# A nanobody against polyketide synthase PksJ

The target is the bacterial polyketide synthase PksJ, or possibly one domain of it.

Target sequence: MDKEQLINYMKMTLAEIIGCDADDIDENTSFFKLGITSVQALKVINKMRKKLNVEINPAAIFQYKCISDLAAYFLTLI

Starting nanobody, numbered sequentially rather than by an antibody scheme: QVQLVESGGGLVQAGDSLRLSCAASGRSISRASMGWFRQALGKEREFVAVIRGSDGSTYYTDSVKGRFTISRDNAKNTVYLQMNSLKPEDTAVYYCARGIFFRNPPSPFRVRVLYWGQGTQVTVSS

All structures and binding effects described here are computed predictions, not laboratory findings.

## CDR3 and the target's I18–C20 segment

The first variant makes the mutation F102L in the nanobody's CDR3, where the phenylalanine packs against target residues I18 and C20. Predicted affinity rises, and this variant becomes the parent, the design on which further mutations are made until another outperforms it. The leucine only grazes I18, G19 and C20, and the binder's L114 loses its packing on target L34. More contact therefore cannot explain the gain, though a smaller hydrophobic side chain may let the loop settle more comfortably.

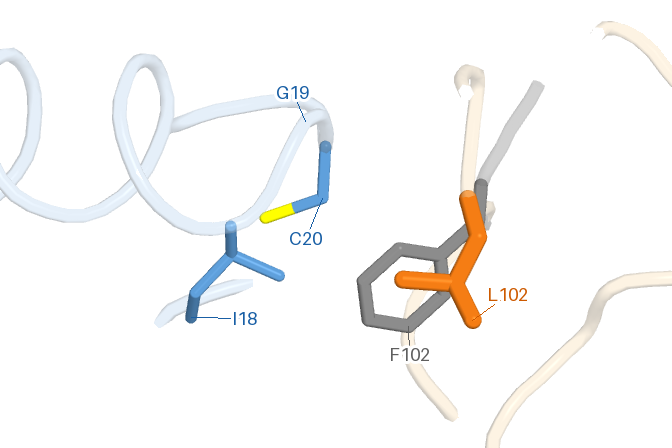
F102L beside target I18, G19 and C20, with the old side chain in gray, the new one in orange and target residues in blue. The close-ups each come from a single predicted structure, whose polar contacts are dashed; the text counts only contacts that most of the models share.

## The contacts around target D21, D24 and K33

The next variant combines S33G, R52E, G99L and Y115E. In the parent, S33 of CDR1 hydrogen-bonds to target D24, and R52 of CDR2 forms a salt bridge with D21. In CDR3, G99 brushes D24 and Y115 lies against target K33. By the model, this variant is far less likely to bind, and no reliable complex emerges. Losing the serine hydroxyl and placing a glutamate near D21 are both plausible causes, but the four mutations cannot be separated.

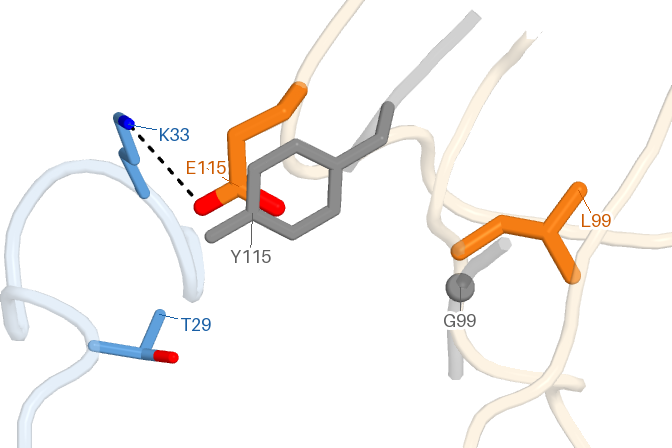
Y115E and G99L, shown with target T29 and K33.

A32G changes a CDR1 alanine that lightly touches target D24, while L114F changes a CDR3 leucine that packs on target K33 and makes a backbone hydrogen bond with it. The pair is inferior by the score, so the parent stays. G32 skims D23 and D24, and F114 keeps the hydrogen bond while spreading across T29, K33 and L34. These broader contacts give no obvious reason for the decline.

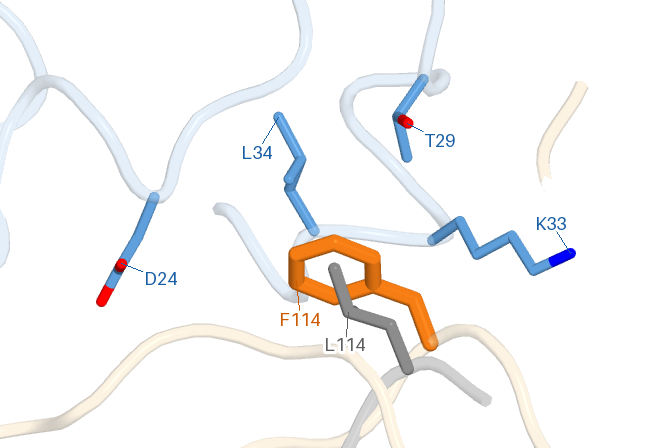
L114F with target D24, T29, K33 and L34.

Another variant pairs L114F, at that same K33 contact, with F101M in CDR3, where the parent makes a backbone hydrogen bond with target D24. Predicted affinity falls sharply. The model cannot place this nanobody with confidence, which leaves no contacts to explain the result and no grounds for blaming either mutation alone.

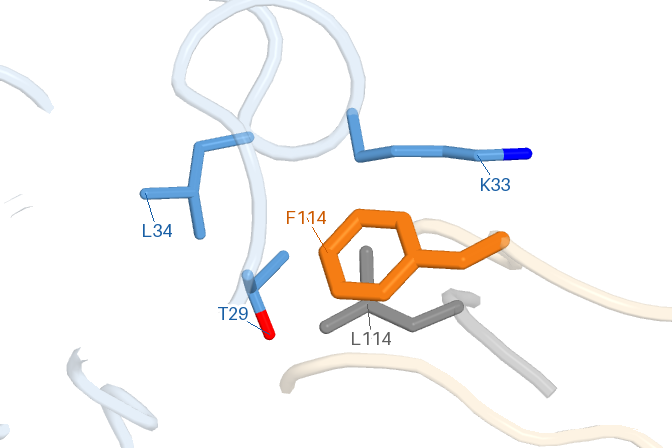
L114F with target T29, K33 and L34.

A32Y, F101Y, L102Q and Y115F are then made together. The original residues respectively graze target D24, hydrogen-bond to it, skim I18 to C20 and pack on K33. The predicted effect is negative, and the F102L design remains the parent.

Y32 now packs on D24, and Y101 adds packing and a backbone hydrogen bond at D21. Q102 and F115 touch what their predecessors did, and L114 regains target L34. However, the binder's R27 and S54 lose their packing on D26 and D21 respectively, and R112 loses its hydrogen bond to the L34 backbone. The local gains may come at the cost of the fit elsewhere.

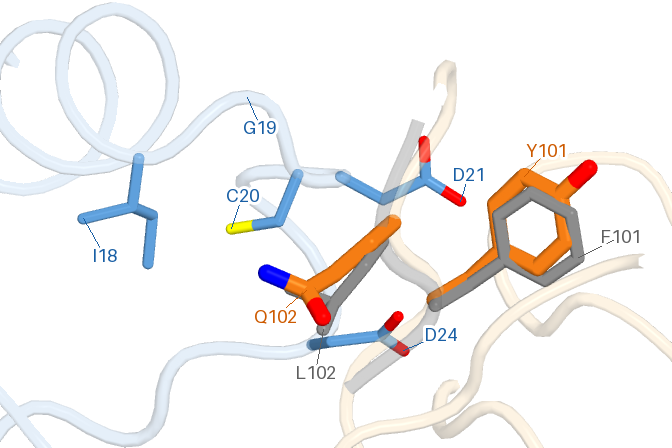
F101Y and L102Q with target I18, G19, C20, D21 and D24.

## CDR3 from target G19 to D26

The following variant carries S28T, G99V, R103K and L114F. S28 in CDR1 has no lasting contact with the target, G99 brushes D24, and L114 sits on target K33. R103 packs on G19 and C20 and hydrogen-bonds to the backbone of each. Predicted affinity rises, and all four mutations pass into the new parent.

T28 still makes no steady contact, and V99 only grazes D24. K103 gives up the hydrogen bond to C20, but keeps the other contacts and forms a salt bridge with D21. F114 shifts from K33 onto D26 and L34, the binder's I100 also reaches L34, and R27 stops packing on D26. Better charge pairing and fuller cover of the hydrophobic L34 could both help, although no single mutation can be credited.

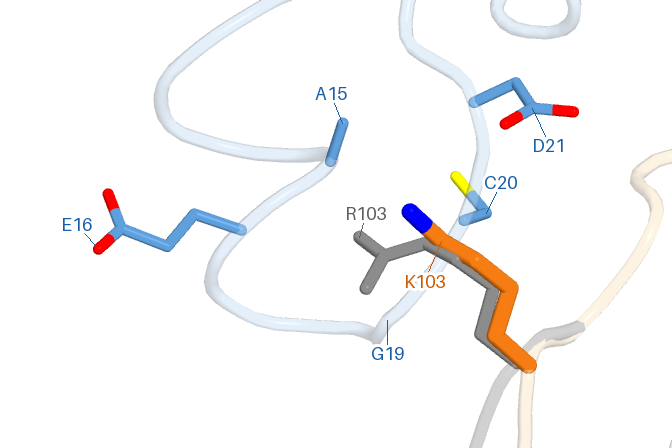
R103K with target A15, E16, G19, C20 and D21.

R98K alters a CDR3 arginine that forms a salt bridge with target D26. Although the charge is conserved, the variant is far inferior by the score. The lysine hydrogen-bonds to the D24 backbone instead of pairing with D26. Meanwhile I100 loses target L34, and F114 picks up T29 and K33. Arginine's longer reach and flat, branched tip probably hold D26 in a geometry that lysine cannot reproduce.

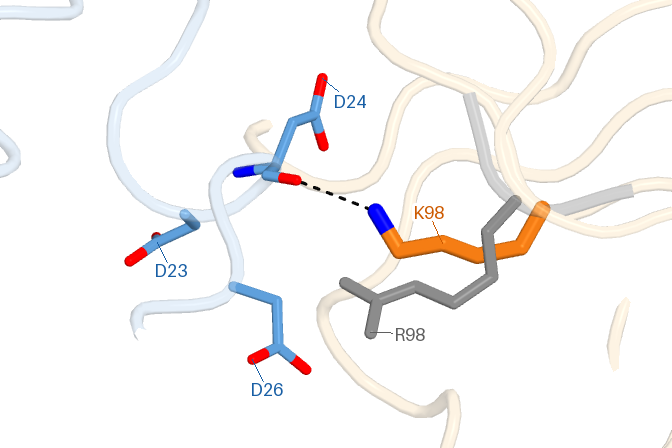
R98K with target D23, D24 and D26.

## Position 100 and target C20, D24 and L34

A32S and I100G come next. The alanine makes only glancing contact with target D23 and D24, whereas the isoleucine packs against C20, D24 and L34. The predicted effect is strongly negative, with no dependable binding pose. Glycine removes the whole hydrophobic side chain and makes the loop more flexible, a likely cause, though the serine may contribute.

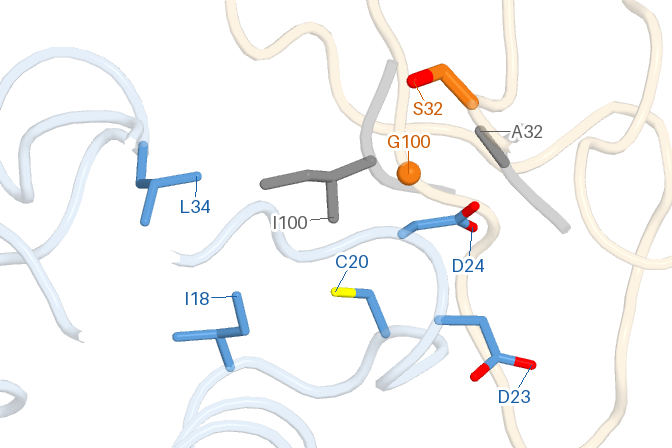
I100G and A32S with target I18, C20, D23, D24 and L34.

I100A changes that same isoleucine on its own. Predicted affinity falls steeply. Alanine still packs on target C20 and D24 but no longer reaches L34. In CDR1, R31 loses its salt bridge with D23, S33 loses its backbone hydrogen bond with D24, and R27 trades a salt bridge with target E27 for contacts with N28 and T29. The bulk of isoleucine seems to position the nanobody as a whole, since trimming it disturbs another loop.

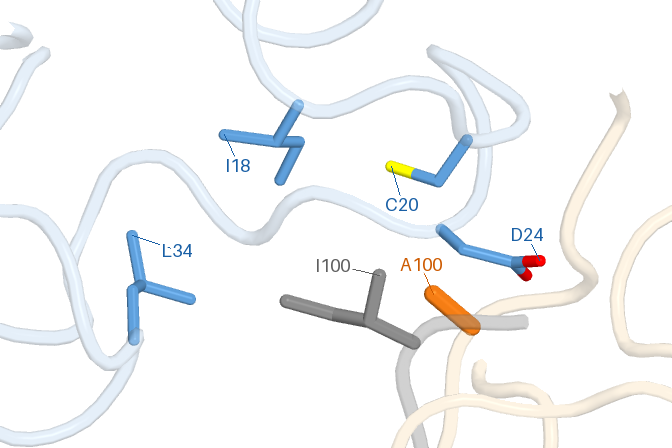
I100A with target I18, C20, D24 and L34.

The next combination is R52E, V99F, I100M and K103D. In the parent, R52 and K103 both form salt bridges with target D21, V99 brushes D24, and I100 spans C20, D24 and L34. The model finds this variant much less likely to bind and settles on no clear pose. Two charge reversals beside an aspartate would be expected to turn attraction into repulsion, so the result says little about the phenylalanine or methionine individually.

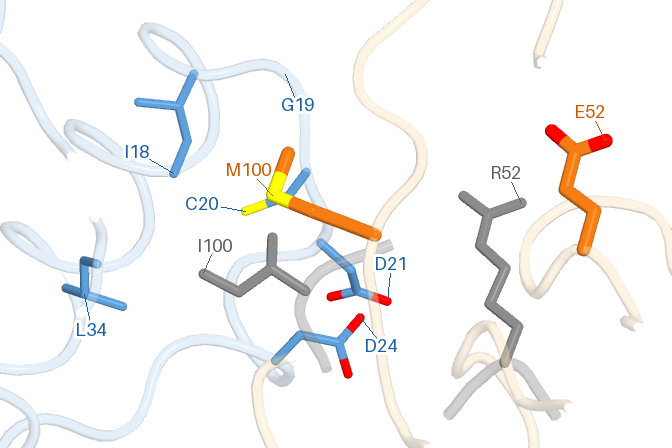
I100M and R52E with target I18, G19, C20, D21, D24 and L34.

I100N puts a polar amide of roughly similar size at the contact with target C20, D24 and L34. By the score it is greatly inferior, and its position on the target is uncertain. Size alone is apparently not enough: burying an amide against cysteine and leucine probably costs hydrogen bonds to water that those residues cannot replace.

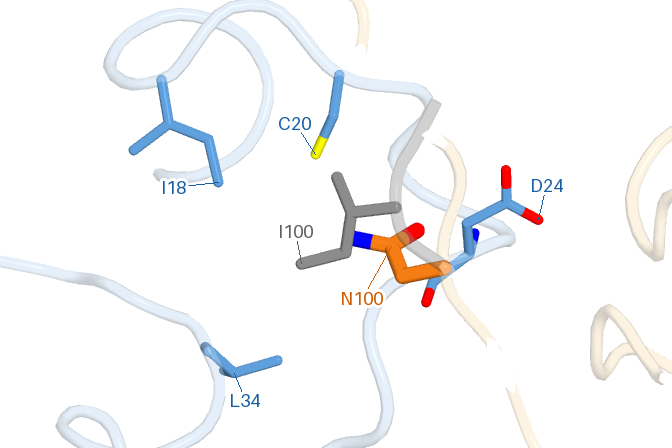
I100N with target I18, C20, D24 and L34.

## The CDR loops along the acidic patch and its hydrophobic border

L102V shortens the leucine that skims target I18, G19 and C20. Predicted affinity drops a long way. Valine grazes the same residues, and the one new feature is that the binder's R27 sits near the like-charged target K11. The local contacts do not explain so large a loss, but valine branches closer to the backbone and may favor a different loop shape.

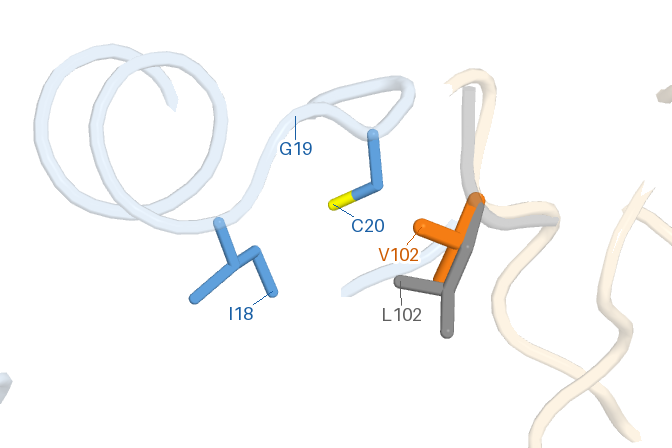
L102V with target I18, G19 and C20.

R31S and F101S are made together. R31 packs on target D23 and forms a salt bridge with it, while F101 has its backbone hydrogen bond with D24. The predicted effect is large and negative, and the model offers no trustworthy complex. Serine cannot replace the arginine's charge, and at 101 it may be too small to support the loop. Either change could be responsible.

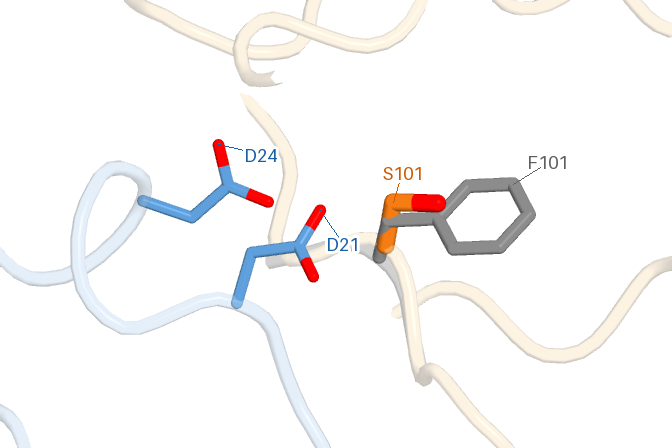
F101S with target D21 and D24.

R98H and R112N replace two CDR3 arginines. R98 pairs with target D26, and R112 packs on G35 while hydrogen-bonding to the backbones of L34 and G35. This variant is far less likely to bind, by the model. H98 merely brushes D24, and N112 hardly reaches L34. The binder's R27 now packs on D26 but lies near target K11, and F114 adds T29. Both replacements are probably too short for the arginines' polar contacts, and histidine is also mostly uncharged at neutral pH.

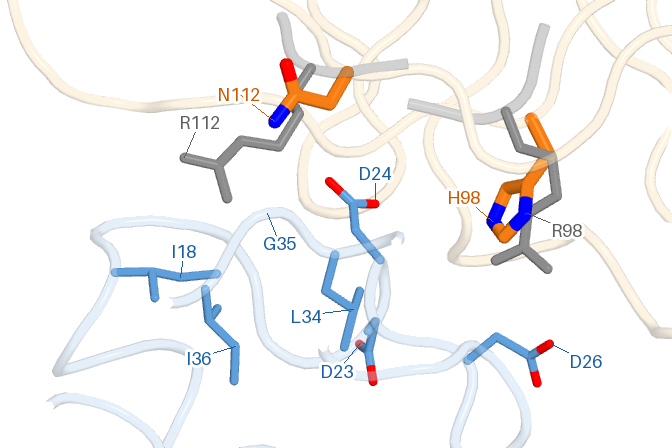
R112N and R98H with target I18, D23, D24, D26, L34, G35 and I36.

R52T removes a salt bridge with target D21, and L102K accompanies it at the light contact with I18 to C20. The pair is much inferior by the score, with no well-defined pose. Threonine offers D21 no countercharge, and lysine brings a charge to a largely nonpolar spot, so both are suspects.

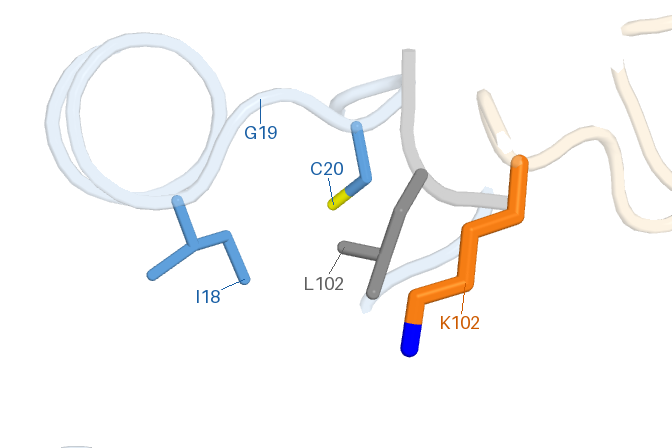
L102K with target I18, G19 and C20.

Another variant joins R27Q and R112I. The binder's R27 forms salt bridges with target D26 and E27, and R112 hydrogen-bonds to the backbone at L34 and G35. Predicted affinity falls heavily. Q27 manages a hydrogen bond to D26, I112 packs on L34, and R98 gains hydrogen bonds to the D23 and D24 backbones. These apparently cannot make up for the lost salt bridges and the hydrogen bonds of R112.

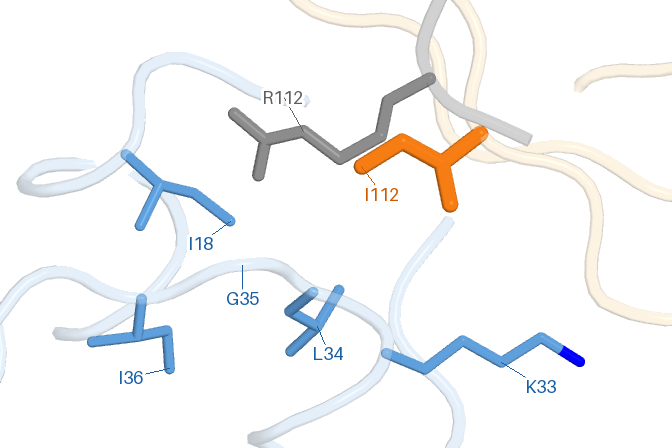
R112I with target I18, K33, L34, G35 and I36.

I100R places a long, positive side chain where isoleucine packs on target C20, D24 and L34. The predicted effect is severely negative, and the model finds no convincing way to seat the nanobody. Despite the nearby aspartate, this spot seems to need a compact hydrophobic group, in line with the alanine and asparagine results.

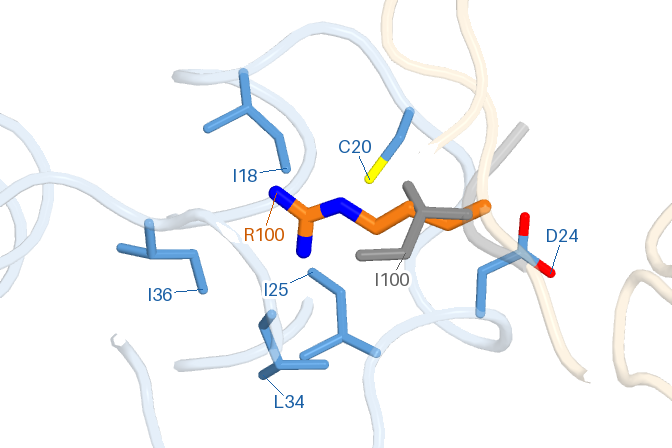
I100R, laid onto the parent's pose, with target I18, C20, D24, I25, L34 and I36.

A32G and F101M are now combined, changing the alanine that grazes target D23 and D24 and the phenylalanine that makes a backbone hydrogen bond with D24. By the model this variant is more likely to bind, and it becomes the parent. Both positions keep their contacts, while R98 adds packing on D26 and the binder's R27 loses its salt bridge with target E27. The smaller or more flexible residues may let the loops adjust, but the contacts give no clear explanation.

Each of these mutations appeared earlier alongside L114F in a variant with lower predicted affinity. All three now coexist, which suggests that their effects depend on the surrounding sequence.

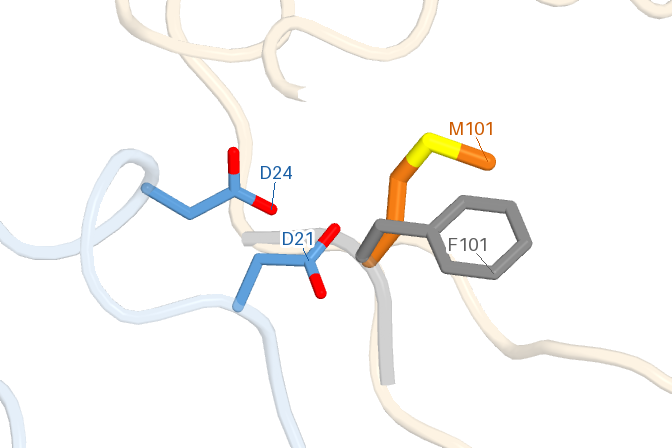
F101M with target D21 and D24.

## The complete interface

That last variant is the best overall, carrying S28T, A32G, G99V, F101M, F102L, R103K and L114F. Its predicted affinity is far above that of the starting nanobody, and the model is confident in its interface.

Final sequence: QVQLVESGGGLVQAGDSLRLSCAASGRTISRGSMGWFRQALGKEREFVAVIRGSDGSTYYTDSVKGRFTISRDNAKNTVYLQMNSLKPEDTAVYYCARVIMLKNPPSPFRVRVFYWGQGTQVTVSS

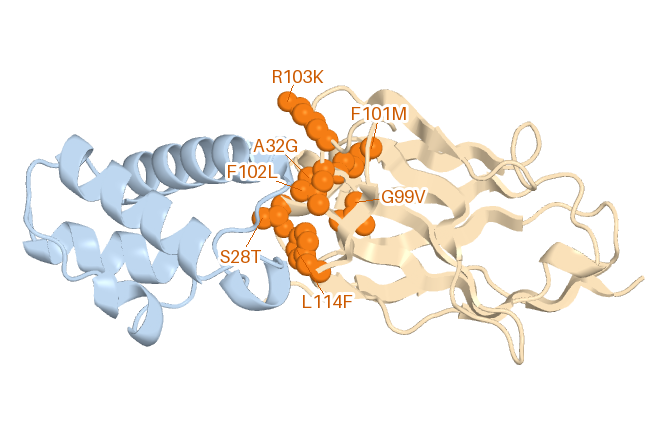
The whole final complex, with the target in pale blue, the binder in pale orange and the side chains that differ from the start as orange spheres.

The predictions favor a binder that meets the target's aspartates with positive charges and hydrogen-bond donors. Binder R98 pairs with D26, where even lysine is a poor substitute. R52 and S54 engage D21, while S33 and the backbone at 101 hold D24. K103 lies along the target's G19, and R112 reaches the backbone at L34 and G35, although the value of that arginine is never tested alone.

Among these polar contacts, the predictions favor hydrophobic side chains of particular shapes. Isoleucine at 100 bridges target C20, D24 and L34, leucine at 102 rests on I18 and outperforms both phenylalanine and valine, and phenylalanine at 114 covers D26 and L34 in the final design.

The model argues against small, polar or charged residues at 100, acidic residues facing D21, and removal of the interface arginines, with the last two lessons drawn mostly from combined mutations. Added contact alone is a poor guide, because several variants gain contacts while their predicted affinity falls.